# Reviewing a minibinder against a DUF4468 domain-containing protein

The starting design is a helical minibinder of 63 residues that lies mainly against the strands of its target, a DUF4468 domain-containing protein from Chitinophagales.

Target sequence: MKQLLIFSGILLIFSNAFAQKSLPSPPVLPRNPDDNKVYYKEISQTDGVERAELMKRAMNWVHHYYKNPTGIINLSDSINGVIILKPQFVTYRVKDDIKVQASMIRYTLTLGFKDGGKYRYEIKDINLKADSYFPLEKLFDENDPNVADHYNTLSEADRTFQELIKGLKKGMDMPSEKIKKDEW

Starting binder: MSLIDKLQKELDPEMFMSILQDILKEGDFSEEEKKELKAKAKAGKLTDEDKERLEEAFEKLFE

A model of the two together, with the target as the first chain:
């Protein structure tokens, strides 16, 4: 009778070891070295295009990429070559084989333009819509009981931003007088 | 109106300060100058010279 109790203690020890091996790996997103926040920035070049044309291309891309472009433009300054947007998008998860909303992510997109074909994009201030300020970086907490869903949200956000950047660069290469509906 | 004035007028205060921080990081400002310019911006006391320096620093974002 006493030997049965000893075997039960050993079994519990094994259960803990297997649980630790199931933890998900955190996704890798670009970080600003100054504050360690998630941050996408690049200076790109379109050969010899003047600021006014760069800005037309960017506005055309904004109007094709976003469903409510006028609602998200916070500043458009053609004199100084600046566009600032506060867009948002929804991430999803699967629950019981149904795609449901996981989070609404908000961000600031700043576009800058310079004669000679230089333009700059910056994506920062990335946060989740919540009752209080919820920066994206909170989703990296490996000790959160929802860590698997959080890491999926981070991966989906990174994919969304990478696709955004790719689409922006394509739009900046398209002359404003040649843009047609089927080329987006 | 200057770029800095447009930013401050058209953006909410938190967004304006975020963009101002980016400009300050890319410009040739000491840490003490950055603190002073942020405080002046919050107080509505940026001079025309301050705004010109900030606009020059904005151009450095492309370098």
């Amino acid at each position: 009778m006493k030997q049965l109790l000893i075997f039960s203690g050993i079994l519990l020890i094994f259960s803990n070891a297997f649980a630790q091996k199931s933890l998900p790996s955190p996704p890798v997103l670009p970080r600003n070295p100054d504050d360690n926040k998630v941050y996408y920035k690049e200076i790109s070049q379109t050969d010899g295009v003047e600021r006014a044309e760069l800005m037309k291309r960017a506005m055309n891309w904004v109007h094709h990429y976003y469903k409510n472009p006028t609602g998200i433009i916070n500043l458009s300054d053609s004199i100084n070559g600046v566009i600032i947007l506060k867009p948002q998008f929804v991430t999803y998860r699967v629950k019981d084989d149904i795609k449901v909303q996981a989070s609404m992510i908000r961000y600031t997109l700043t576009l800058g333009f310079k004669d000679g074909g230089k333009y700059r994009y910056e994506i920062k201030d990335i946060n989740l819509k919540a009752d209080s300020y919820f920066p994206l970086e909170k989703l990296f907490d490996e000790n959160d009981p929802n860590v698997a869903d959080h890491y999926n949200t981070l991966s989906e956000a990174d994919r969304t931003f990478q696709e955004l950047i790719k689409g922006l660069k394509k739009g900046m290469d398209m002359p404003s007088e040649k843009i047609k509906k089927d080329e987006w | 109106m200057s770029l800095i004035d447009k930013l401050q007028k058209e953006l909410d205060p938190e967004m304006f300060m975020s963009i101002l921080q980016d400009i300050l990081k890319e410009g040739d400002f000491s840490e003490e100058e950055k603190k002073e310019l942020k405080a002046k911006a919050k107080a509505g006391k940026l001079t025309d010279e301050d705004k010109e320096r900030l606009e020059e620093a904005f151009e450095k974002l492309f370098e």

Binder helix 1 rests on target L75, D77 and N80, and the loop after it reaches N74, I84 and K86. Helix 2 runs past target I84, E122, K124 and D125 toward D34. Helix 4 meets target V82, the stretch from G112 to K114, and R120.

All structures and binding outcomes here are computed, and none has been checked by experiment. Each mutant carries one substitution and is compared with the incumbent, the best design up to that point.

## K6Y

Binder K6, on helix 1, lies against target D77 and forms a salt bridge with it. For K6Y, the predicted binding verdict is unfavorable. The mutant cannot be placed on the target with confidence. A bulky aromatic ring is probably a poor substitute for a flexible polar side chain beside this aspartate.

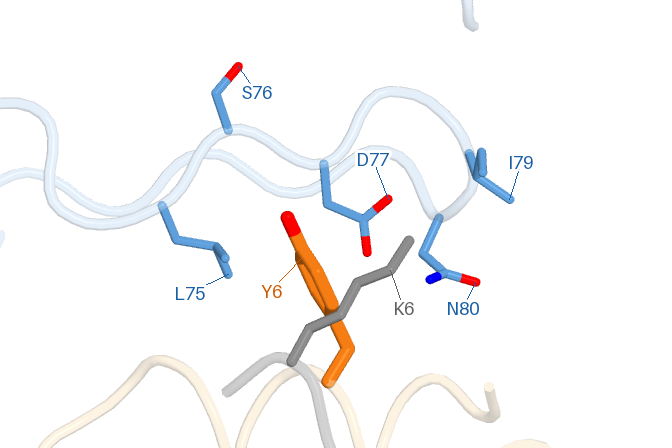
Close-up of K6Y near target L75, D77 and N80, with the old side chain in gray, the new one in orange and target residues in blue. Here and below, any dashes link polar atoms that lie close in one sampled model; the discussion ignores those that don't recur across predictions.

## E26L

Binder E26, on helix 2, only grazes target K41. Judged against the incumbent, E26L confers diminished predicted binding. No reliable bound arrangement emerges. So faint a contact explains little, though leucine may forfeit a useful attraction to the lysine.

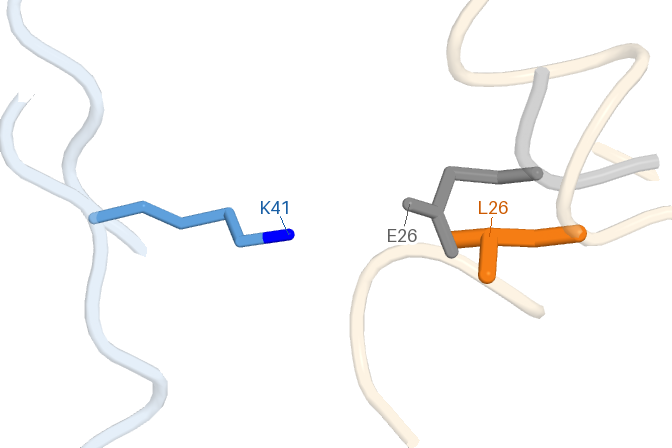
Close-up of E26L with target K41.

## K6N

This substitution again replaces the binder lysine paired with target D77. K6N is predicted to leave the binder about as potent as the incumbent. Asparagine hydrogen-bonds to D77, suggesting that a compact polar partner can stand in for the salt bridge. The incumbent keeps K6.

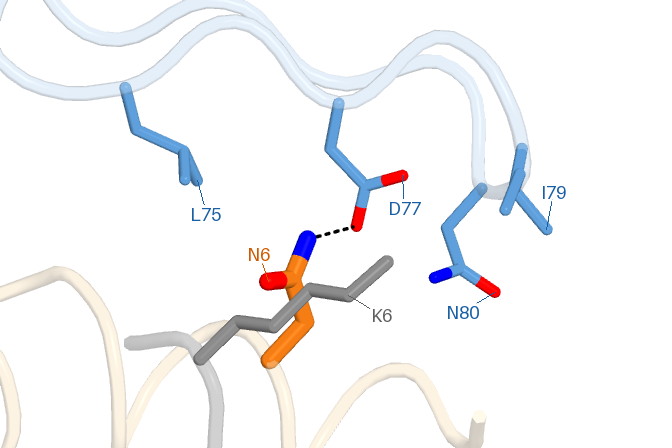
Close-up of K6N with target L75, D77, I79 and N80.

## L3Q

Binder L3, near the start of helix 1, rests against target N80. If you make L3Q, predicted binding goes down. The mutant's position on the target becomes uncertain. Although N80 is polar, leucine's nonpolar surface may fit against this loop better than an amide does.

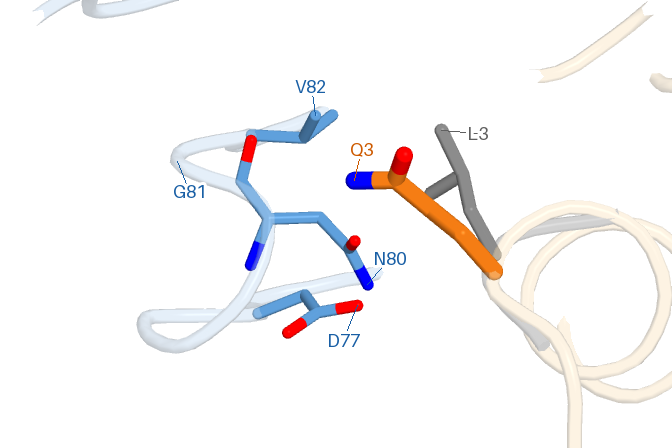
Close-up of L3Q, laid onto the earlier design's pose, with target D77, N80, G81 and V82.

## K25F

Binder K25, on helix 2, leans on D34 in a target loop. Basically, K25F leaves predicted binding about where it was. Phenylalanine also lies against D34, so the contact does not seem to need a positive charge. The substitution is not kept.

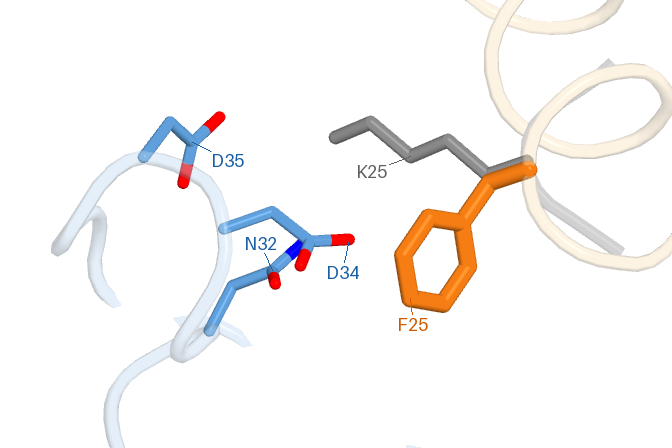
Close-up of K25F with target N32, D34 and D35.

## L11F

Binder L11, in the loop after helix 1, nestles against target N74 and I84. The computed verdict on L11F is unfavorable. There is no dependable model of the complex. Both side chains are hydrophobic, so the likelier problem is the size or rigid shape of the ring.

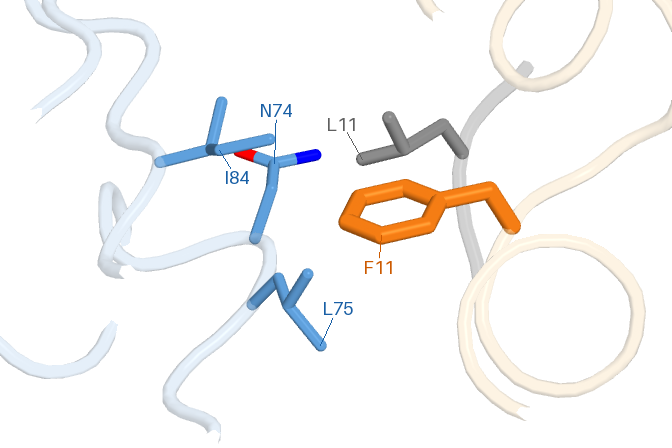
Close-up of L11F with target N74, L75 and I84.

## D22I

Binder D22, on helix 2, lies against target K124 and forms a salt bridge with it, but also sits near the like charge of E122. Against the incumbent, D22I confers weaker predicted binding. The mutant finds no convincing placement. Isoleucine removes the charge conflict, but probably leaves these charged target residues facing a side chain that cannot hydrogen-bond.

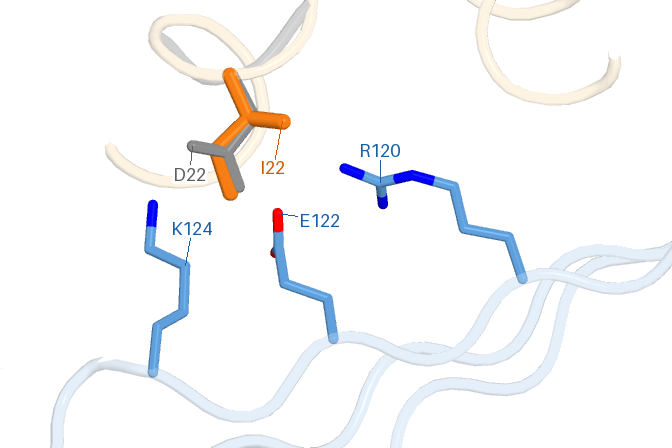
Close-up of D22I, laid onto the earlier design's pose, with target R120, E122 and K124.

## I19K

Binder I19, on helix 2, makes a hydrophobic contact with target I84. I19K is expected to render the binder roughly as potent as the incumbent. Lysine hydrogen-bonds to target T110 and forms a salt bridge with E122, but the I84 contact goes, as does binder S18's backbone hydrogen bond to K124. Gains and losses plausibly cancel, and I19 stays.

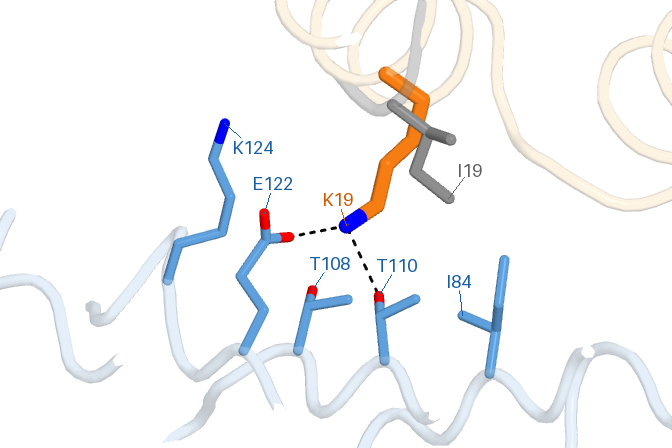
Close-up of I19K with target I84, T108, T110, E122 and K124.

## Q8K

Binder Q8, on helix 1, has no lasting contact with the target. If you make Q8K, predicted binding more or less stays put. Lysine finds no partner either, which likely explains the indifference. The incumbent stands.

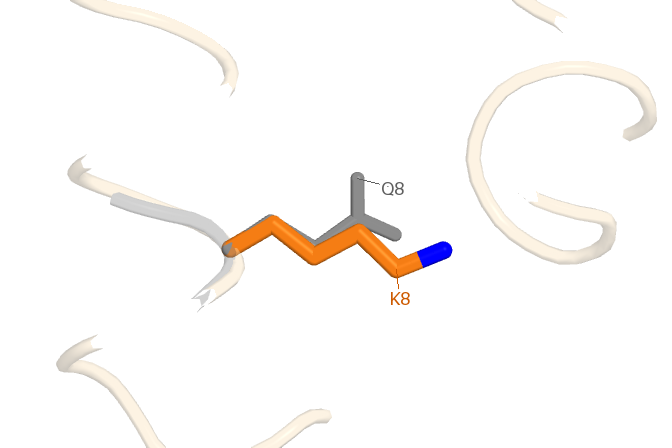
Close-up of Q8K, with no target residue near enough to be drawn.

## D22S

Binder D22 is the aspartate caught between attraction to target K124 and repulsion from E122. D22S pushes predicted binding upward, and the mutant becomes the incumbent. Serine hydrogen-bonds to both E122 and K124. A small hydroxyl can donate and accept, so it probably relieves the repulsion while supplying the polar contacts that isoleucine cannot.

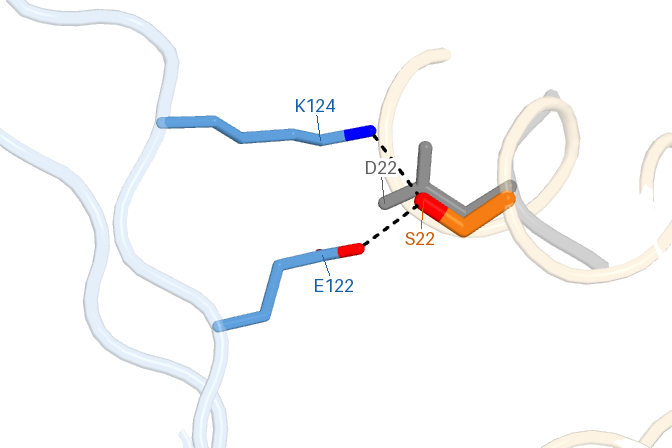
Close-up of D22S with target E122 and K124.

## K25Q

In the incumbent, which now carries D22S, binder K25 hydrogen-bonds to target N32 and lies against D34, forming a salt bridge with it. The predicted verdict on K25Q is strongly favorable, and it is carried forward alongside D22S.

Glutamine keeps the N32 hydrogen bond and the packing against D34, without the salt bridge. These contacts do not explain so large a gain. A neutral amide may simply fit this loop well. Removing the charge is not obviously enough, since K25F makes little difference, albeit in the starting design.

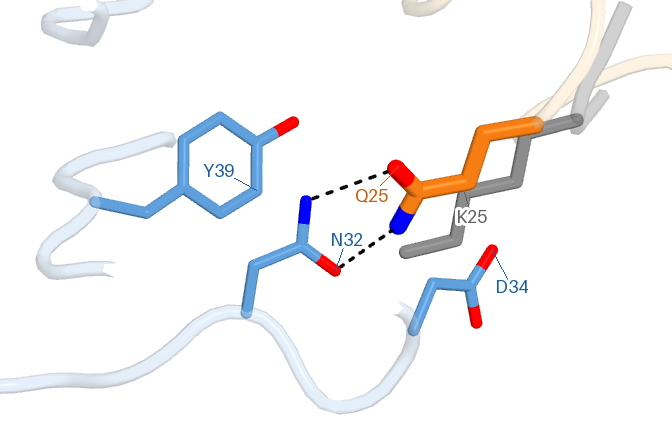
Close-up of K25Q with target N32, D34 and Y39.

## F62Q

Binder F62, on helix 4, spreads across target G112, F113, K114 and R120, and makes a backbone hydrogen bond to K118. Judged against the incumbent, F62Q confers greatly diminished predicted binding. No trustworthy pose remains. Glycine leaves room on a strand's surface that a flat ring can fill, and glutamine probably cannot replace that broad packing.

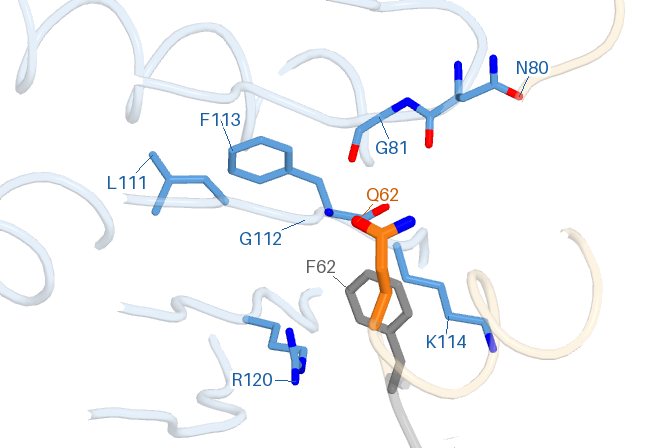
Close-up of F62Q, laid onto the earlier design's pose, with target G112, F113, K114 and R120.

## S18W

Binder S18, on helix 2, hydrogen-bonds to target K124 and D125, with a backbone hydrogen bond to K124 as well. S18W is predicted to render the binder far less potent than the incumbent. How the mutant would dock is unclear. Tryptophan removes the hydroxyl and likely crowds a spot where the chains approach closely.

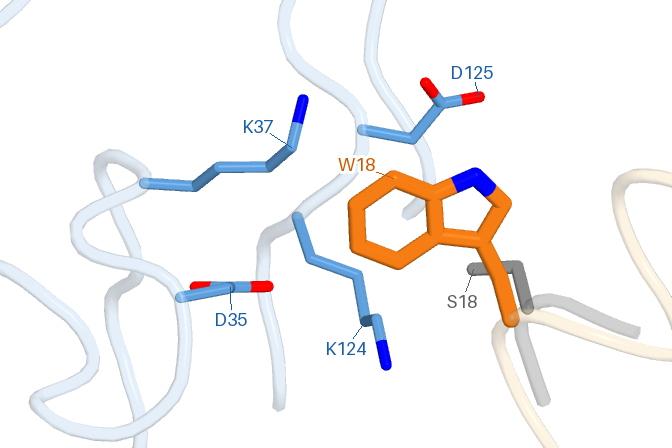
Close-up of S18W with target D35, K37, K124 and D125.

## I19Q

Binder I19 still rests on target I84 in the incumbent. If you make I19Q, predicted binding goes up, and it joins D22S and K25Q in the new incumbent. Glutamine stays against I84 and adds a hydrogen bond to T110. The advantage probably comes from doing both, whereas lysine, in the starting design, reaches T110 but gives up I84.

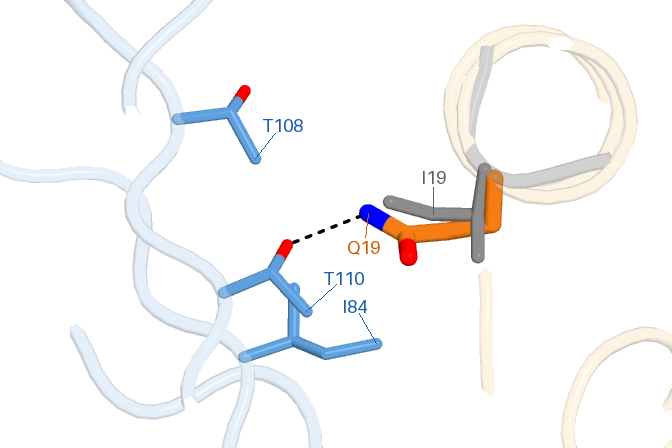
Close-up of I19Q with target I84, T108 and T110.

## E55V

Binder E55, on helix 4, makes no persistent contact with the target. Basically, E55V moves predicted binding nowhere of note. Valine does not engage the target either, so the lost charge presumably matters little to the interface. E55 is retained.

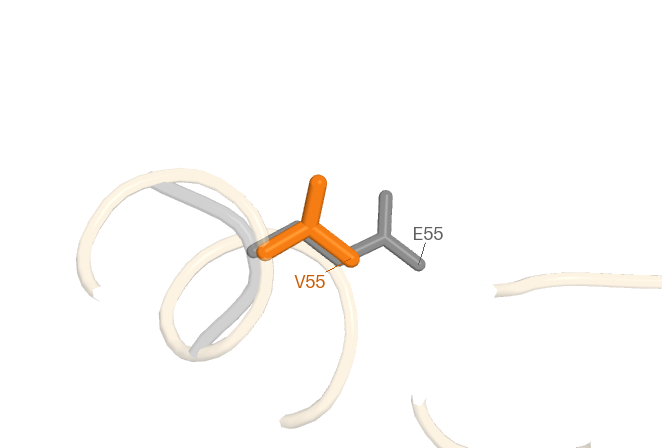
Close-up of E55V, with no target residue close enough to be drawn.

## Q8E

Binder Q8 still has no steady partner on the target. For Q8E, the computed binding verdict is neutral. Glutamate, like lysine, stays unengaged, suggesting that charge of either sign has little influence here. The substitution is not adopted.

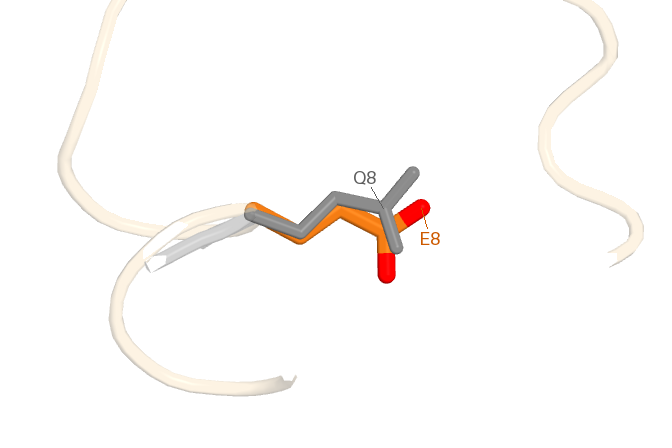
Close-up of Q8E, with no target residue in range to be drawn.

## The resulting design

The best design overall carries I19Q, D22S and K25Q, all on helix 2. Its modelled interface is confident, and it is predicted to bind far better than the starting design.

Final binder: MSLIDKLQKELDPEMFMSQLQSILQEGDFSEEEKKELKAKAKAGKLTDEDKERLEEAFEKLFE

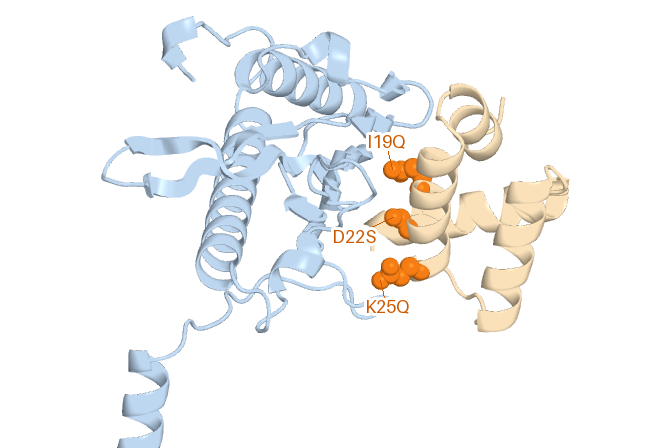
The whole final complex, with the target in pale blue, the binder in pale orange and the side chains that differ from the start as orange spheres.

## What this target wants from a binder

The predictions favor neutral, hydrogen-bonding side chains along binder helix 2. Serine suits position 18, facing target K124 and D125, and position 22, facing the oppositely charged E122 and K124. Glutamine suits position 19, where it spans target I84 and T110, and position 25, beside N32 and D34. More salt bridges are not necessarily better, as both D22S and K25Q give one up and improve predicted binding.

Around this polar stretch, the predictions favor keeping the hydrophobic contacts: binder L3 against target N80, L11 against N74 and I84, and especially F62 over G112 and its neighbors. Binder position 6 does best with a polar partner for target D77, either lysine or asparagine. Binder E26 is worth keeping, and it forms a salt bridge with target K41 in the final model.

The substitutions tried at binder positions 8 and 55 offer little. The predictions argue against large aromatic rings at 6, 11 and 18, aliphatic replacements at 22 and 26, and glutamine in place of L3 or F62.